Target, the flagellar protein FliT: MSVLKQCVDECRQCARLFRLGRDVEAALTMVDVFDEAQRLLSTAPRDIQLKWTQVLTHMLECQERQDWLGLADFMEYESVDLLESVQV

Starting binder, a nanobody (VHH): EVQLVESGGGVVQPGGSLRLSCAASGFTVSSYLMAWYRQAAGIERELIASIQIDGSTVYVDSVKGRFTISRDNSENTMYLQMNSLRAEDTGLYYCARIQLRGRLSIYWGQGTLVTVSS

Folding the sequences together gives this model.
Amino acid sequence: MSVLKQCVDECRQCARLFRLGRDVEAALTMVDVFDEAQRLLSTAPRDIQLKWTQVLTHMLECQERQDWLGLADFMEYESVDLLESVQV
Amino acid sequence: EVQLVESGGGVVQPGGSLRLSCAASGFTVSSYLMAWYRQAAGIERELIASIQIDGSTVYVDSVKGRFTISRDNSENTMYLQMNSLRAEDTGLYYCARIQLRGRLSIYWGQGTLVTVSS
Repeated sequence: MSVLKQCVDECRQCARLFRLGRDVEAALTMVDVFDEAQRLLSTAPRDIQLKWTQVLTHMLECQERQDWLGLADFMEYESVDLLESVQV
Repeated sequence: EVQLVESGGGVVQPGGSLRLSCAASGFTVSSYLMAWYRQAAGIERELIASIQIDGSTVYVDSVKGRFTISRDNSENTMYLQMNSLRAEDTGLYYCARIQLRGRLSIYWGQGTLVTVSS
């Protein structure tokens, strides 16, 4: 399994934890997931890096207002879509 | 304690230039993902430029070629050079520190107002 595919799977697992209301466990997992995603995307085209920063902003704003379902949606959909866009 | 203080905002005519500064204390600017955002009236705050830890820079299309993000590590300050300003550039400009290690967070400055008007 590629490192990118593993990161996508971890995003989905983290989103599931948020949806289950296991938000402390999900938040700890999210630290590792975001560190890996940042590393993988750091070599991506600059427009992709910008989009990642925008998605990060939305997710961290969700975290600040404790919108865990909104955070899960961004993680499962926007983050995964972005990561998968650089597979090819 | 972490602080971000923006300065350099003001009133300028279309086609003019401004240089914004984001003075940081309590951390080293080169160790974090740093970014500039702007907020126009009636619009959510939008990312416009960022500078990565390795110094590489990215911009939204609407500011490419007109704005330059940079940092001066000796002064622990990030800058935004804004040239060829347009009326649509009017807004409140924020610098931000994005932390991706340990506890994830965005730390916001208080903003500096830029008005482009004839």

The site is a helical surface of FliT. Binder CDR3 covers a hydrophobic patch of target Met30, Val31, Phe34, Leu56 and Leu60, CDR2 meets target Gln38, Arg46 and Leu50, and the framework lies along target Leu50, Thr53, Gln54 and Thr57. Numbering is sequential along each chain and follows no antibody scheme. All structures are modeled, and every binding outcome is predicted from them rather than measured. Each step is compared with the baseline, the best design up to that point.

Step 1 changes binder Thr57 to Arg in CDR2, and the predicted interaction is essentially unaffected, so the baseline stays. Both residues hydrogen-bond to target Arg46 through the backbone, which probably explains why the side chain matters little.

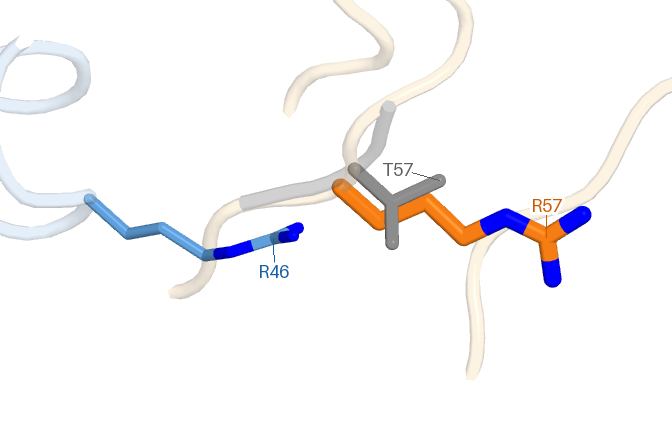
Binder Thr57 to Arg beside target Arg46, with the old side chain in gray, the new one in orange and the target in blue. Each close-up shows one of several predicted models, with close polar atoms joined by dashes; some don't hold up in repeat predictions, and the text doesn't count them.

In step 2, the binder with Ser56 to Asn in CDR2 is expected to bind more avidly than the baseline. Serine only grazes target Gln49, whereas asparagine hydrogen-bonds to target Arg46, plausibly because its amide reaches farther. Binder Leu100 also gains packing against target Phe34. Asn56 is carried forward.

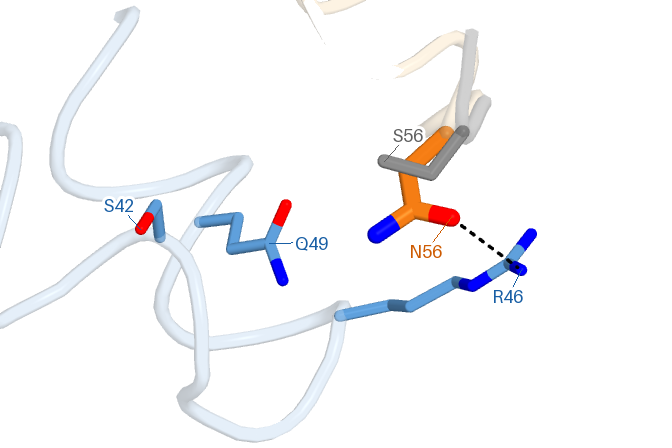
Binder Ser56 to Asn, with target Ser42, Arg46 and Gln49.

With Asn56 to Trp and Val58 to Glu in step 3, predicted binding is weaker than for the baseline. Tryptophan rests against target Arg46 without the hydrogen bond, and glutamate keeps target Leu50 but exchanges Arg46 for the like-charged Asp47. The binder shifts, forming salt bridges elsewhere while its Val60 leaves target Leu50. Either substitution could be responsible, and neither is kept.

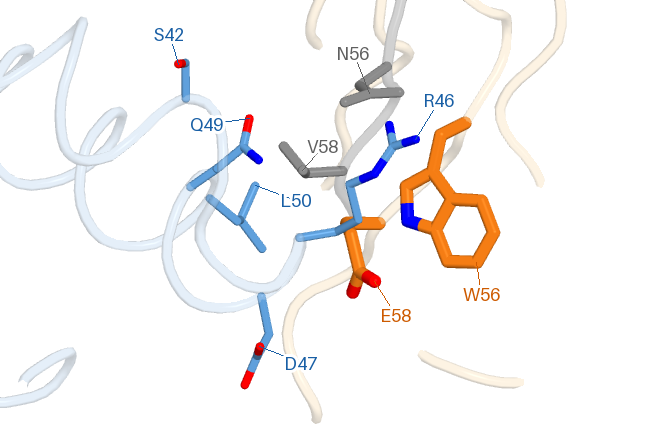
Binder Asn56 to Trp and Val58 to Glu, with target Arg46, Asp47 and Leu50.

Step 4 combines Val58 to Leu in CDR2 with Gly102 to Lys in CDR3, and the modeled interaction benefits. Leucine retains target Arg46 and Leu50 and adds Gln49, which now also hydrogen-bonds to binder Asn56. Binder residue 102 only brushes target Val31 in either form. The contacts hint at the longer aliphatic side chain, although the substitutions are not separated here. Both enter the baseline.

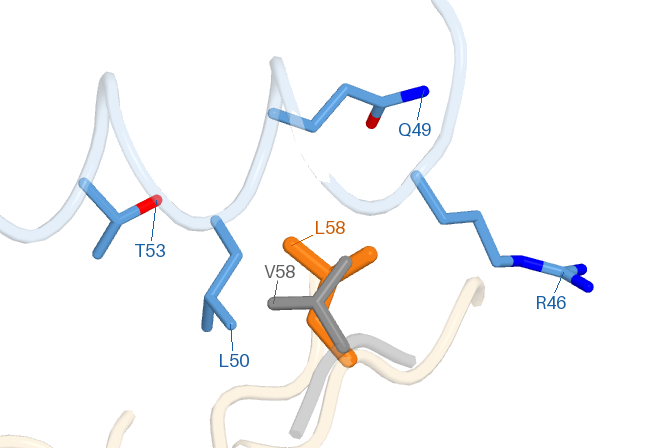
Binder Val58 to Leu, with target Arg46, Gln49, Leu50 and Thr53.

In step 5, the binder with Thr57 to Glu and Leu100 to Lys is predicted to bind far less avidly than the baseline. Binder residue 57 stays marginal to target Arg46. In CDR3, leucine lies against target Gln38 and Leu56, whereas lysine finds no stable partner. Lost nonpolar packing is a plausible cause, though not an isolated one, and the pair is dropped.

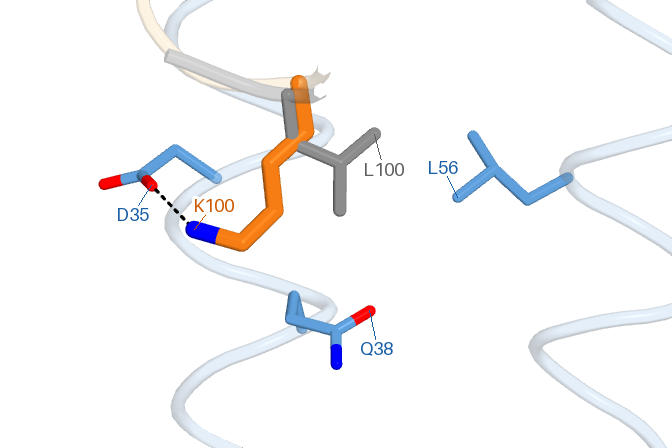
Binder Leu100 to Lys, with target Asp35, Gln38 and Leu56.

With Leu100 to Trp alone in step 6, computed binding is weaker than for the baseline. The indole contacts target Phe34, Asp35 and Gln38 but gives up Leu56, and binder Trp108 loses target Thr57. Leucine, which is retained, appears to fit toward target Leu56 in a way that the broad ring cannot.

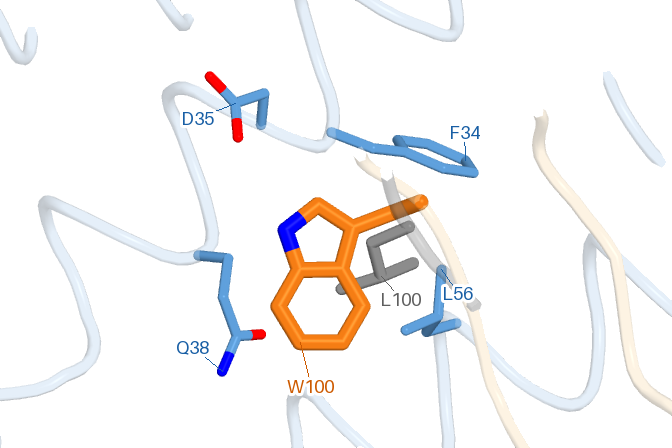
Binder Leu100 to Trp, with target Phe34, Asp35, Gln38 and Leu56.

Step 7 changes Leu104 to Tyr in CDR3, and the predicted interaction suffers greatly. Leucine covers target Met30, Val31 and Phe34 and makes a backbone hydrogen bond to Gln63. Tyrosine keeps only Phe34 of these, turning to target Leu56 and Leu60 and hydrogen-bonding to Asp35. Binder Gln52 and Asn56 lose their bonds to target Gln38 and Gln49, respectively. The phenol seems too long for the original seat, and leucine stays.

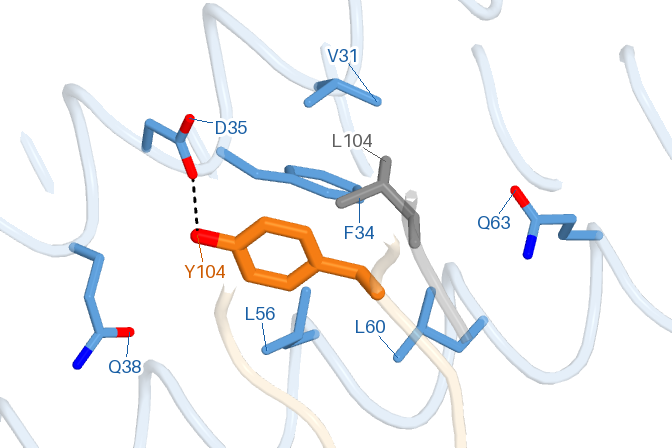
Binder Leu104 to Tyr, with target Val31, Phe34, Asp35, Leu56 and Leu60.

In step 8, the binder with Leu33 to Ile in CDR1 is expected to bind more avidly than the baseline. Leucine skims target Gln38 and Thr53, and isoleucine skims only Gln38, so the contacts do not explain the gain. Ile33 is carried forward.

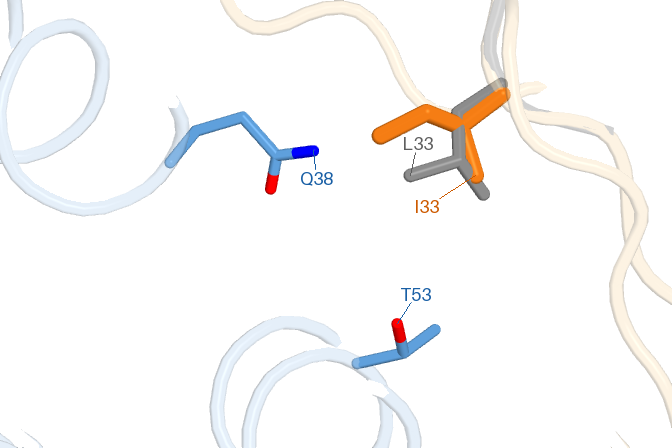
Binder Leu33 to Ile, with target Gln38 and Thr53.

With Ser105 to Tyr in CDR3 in step 9, modeled binding is weaker than for the baseline. Serine scarcely reaches target Leu60, and tyrosine adds only a glancing contact with Glu64. Binder Ile33 and Ile106 gain packing, but framework Leu47 loses target Leu50, and framework Trp108 loses target Thr57 and Glu61. The ring may unsettle the framework contacts, and it is not kept.

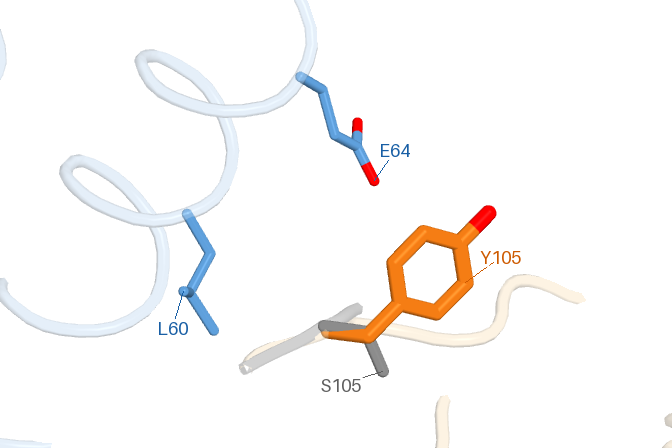
Binder Ser105 to Tyr, with target Leu60 and Glu64.

Step 10 pairs Lys102 to Met with Leu104 to Trp, and the computed interaction suffers. Methionine, like lysine, hardly meets target Val31. Tryptophan keeps target Val31, Phe34 and Gln63 and adds Gln38, Leu56 and a hydrogen bond to Asp35, but loses Met30. Binder Gln52 loses its bond to target Gln38, and binder Leu100 leaves target Leu56. The resemblance to step 7 suggests crowding by a large ring. Neither substitution is retained.

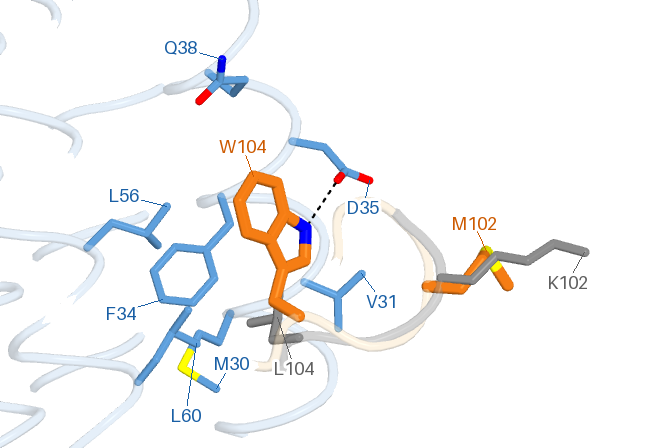
Binder Lys102 to Met and Leu104 to Trp, with target Met30, Val31, Phe34 and Asp35.

In step 11, the binder with the reversions Ile33 to Leu and Lys102 to Gly is predicted to bind far less avidly than the baseline, which stands. Both positions remain peripheral, and their contacts offer no explanation. The result agrees with step 8 on isoleucine and leaves open a contribution from lysine.

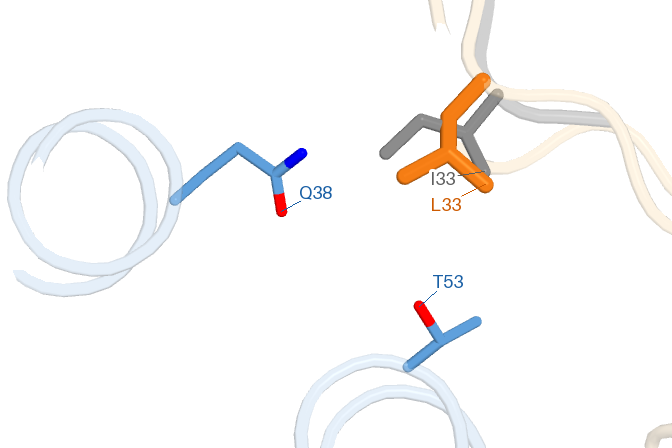
Binder Ile33 to Leu, with target Gln38 and Thr53.

With Leu58 to Gly in step 12, predicted binding is much weaker than for the baseline. Packing against target Arg46, Gln49 and Leu50 dwindles to a faint contact with Leu50. Binder Asn56 loses its bond to target Gln49 and binder Val60 leaves target Leu50, while a new bond from binder Gln52 to target Thr53 fails to compensate. Leucine apparently supports its neighbors as well, and it stays.

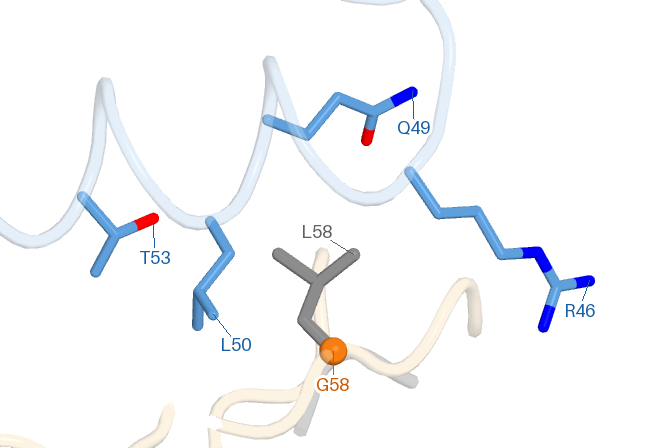
Binder Leu58 to Gly, with target Arg46, Gln49, Leu50 and Thr53.

Step 13 combines Ile33 to Leu with Leu58 to Asp, and the modeled interaction suffers severely. The binder cannot be placed reliably, so no new contacts can be read, and the pair is discarded. The step 4 design also has Leu33 yet docks, which implicates the short, charged aspartate at a position that had packed against target Leu50.

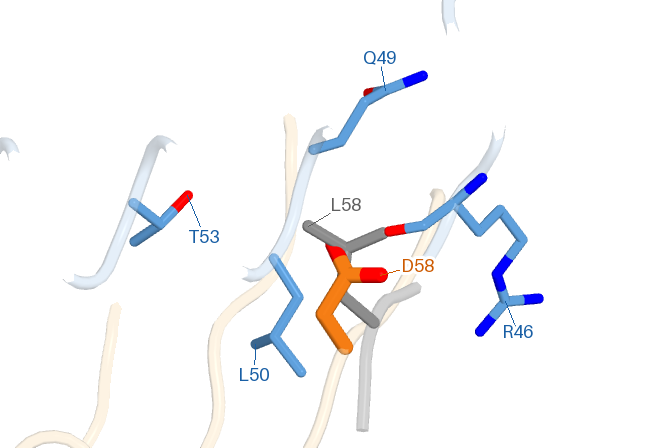
Binder Leu58 to Asp, with target Arg46, Gln49, Leu50 and Thr53.

In step 14, the binder with Asn56 to Ile and Leu58 to Asp is expected to bind far less avidly than the baseline, which again stands. No dependable binding geometry emerges. Aspartate is common to both undocked variants, and an isoleucine side chain cannot replace the hydrogen bonds from asparagine to target Arg46 and Gln49.

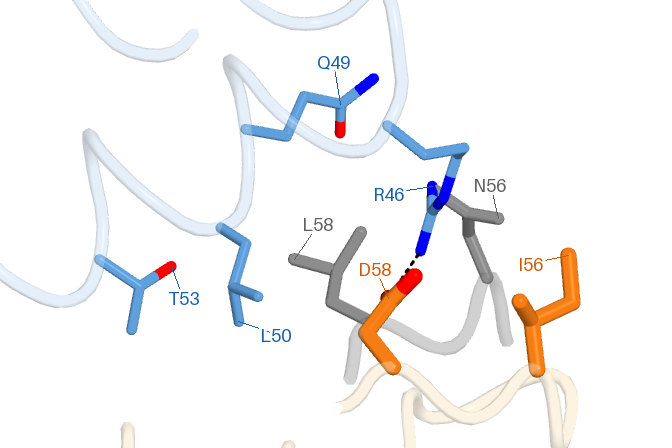
Binder Asn56 to Ile and Leu58 to Asp, with target Arg46, Gln49 and Leu50.

With Ile98 to Phe in CDR3 in step 15, computed binding is weaker than for the baseline. Isoleucine lightly touches target Thr53, Thr57 and Leu60, whereas phenylalanine presses against Thr53 and Leu56. Binder Ile106 gains target Thr57, but binder Gln52 loses its bond to target Gln38, and binder Trp108 leaves target Thr57 and Glu61. The bulk seems to cost more than it adds, and isoleucine stays.

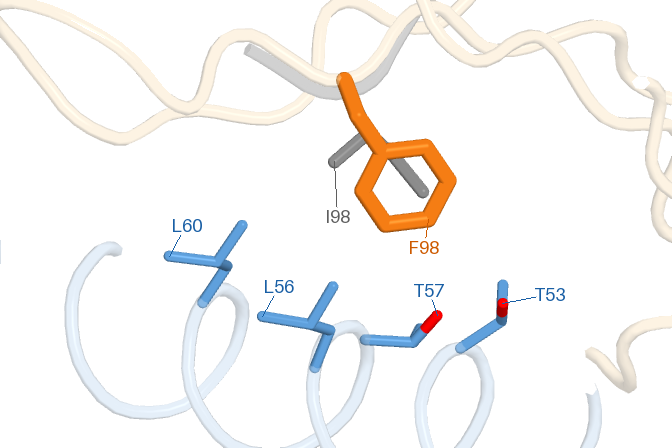
Binder Ile98 to Phe, with target Thr53, Leu56, Thr57 and Leu60.

Step 16 pairs Ile33 to Tyr with Asn56 to Asp, and the predicted interaction suffers greatly. Tyrosine packs against and hydrogen-bonds to target Gln38, perhaps displacing binder Gln52, whose bond there disappears. Aspartate forms a salt bridge with target Arg46 but lacks the bond to Gln49. Binder Leu47 and Val60 both leave target Leu50. The loss cannot be assigned to either substitution, and both are dropped.

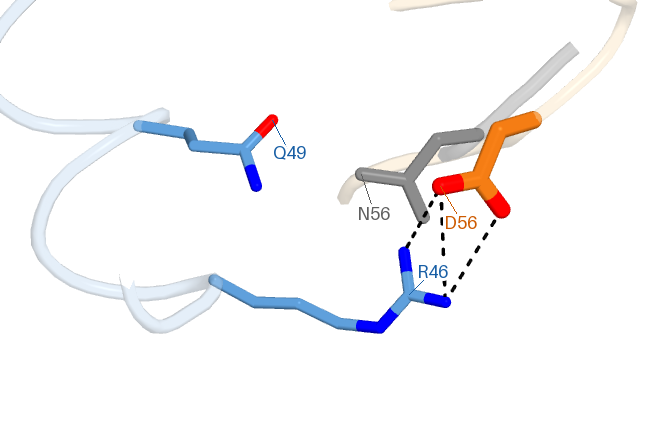
Binder Asn56 to Asp, with target Arg46 and Gln49.

In step 17, the binder with Leu104 to Pro is expected to bind more avidly than the baseline. Proline preserves the packing against target Met30, Val31 and Phe34 and the backbone bond to Gln63, while binder Trp108 gains a hydrogen bond to target Glu64. The compact ring may hold CDR3 in a suitable shape. Pro104 is kept.

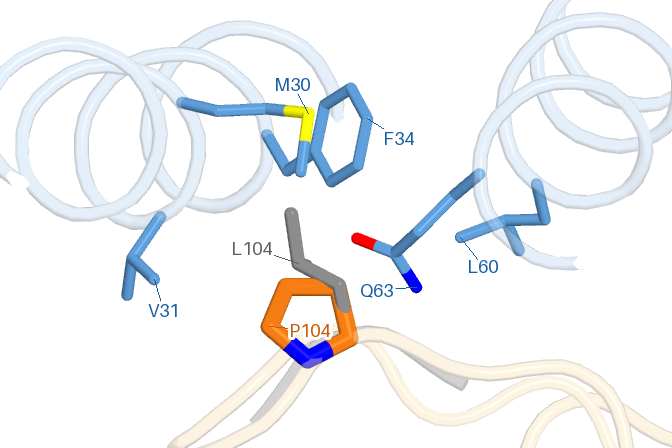
Binder Leu104 to Pro, with target Met30, Val31, Phe34 and Gln63.

The best design overall carries Ile33, Asn56, Leu58, Lys102 and Pro104. It is predicted to bind far better than the starting nanobody, and its interface is modeled with confidence.

Final sequence: EVQLVESGGGVVQPGGSLRLSCAASGFTVSSYIMAWYRQAAGIERELIASIQIDGNTLYVDSVKGRFTISRDNSENTMYLQMNSLRAEDTGLYYCARIQLRKRPSIYWGQGTLVTVSS

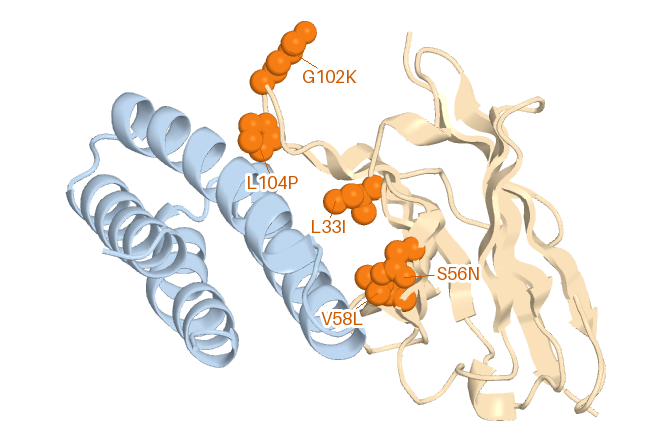
The final complex, with FliT in pale blue, the binder in pale orange and side chains that differ from the start as orange spheres.

Against FliT, the predictions favor nonaromatic, hydrophobic binder residues at the main packing positions: leucine at 58 against target Arg46, Gln49 and Leu50, leucine at 100 against target Phe34, Gln38 and Leu56, and proline at 104 against target Met30, Val31 and Phe34. They also favor a neutral amide at binder position 56 and, for reasons the contacts do not reveal, isoleucine at 33. Binder Tyr37, Leu47, Val60, Ile106 and Trp108 complete the interface, together with a hydrogen bond from binder Gln52 to target Gln38 and a salt bridge from binder Arg101 to target Asp35. The predictions disfavor the aromatic residues tried at binder positions 98, 100, 104 and 105, glycine at 58 and, on evidence from paired substitutions, acids at 58 or lysine at 100. New contacts tend to help in these models only when the surrounding ones survive.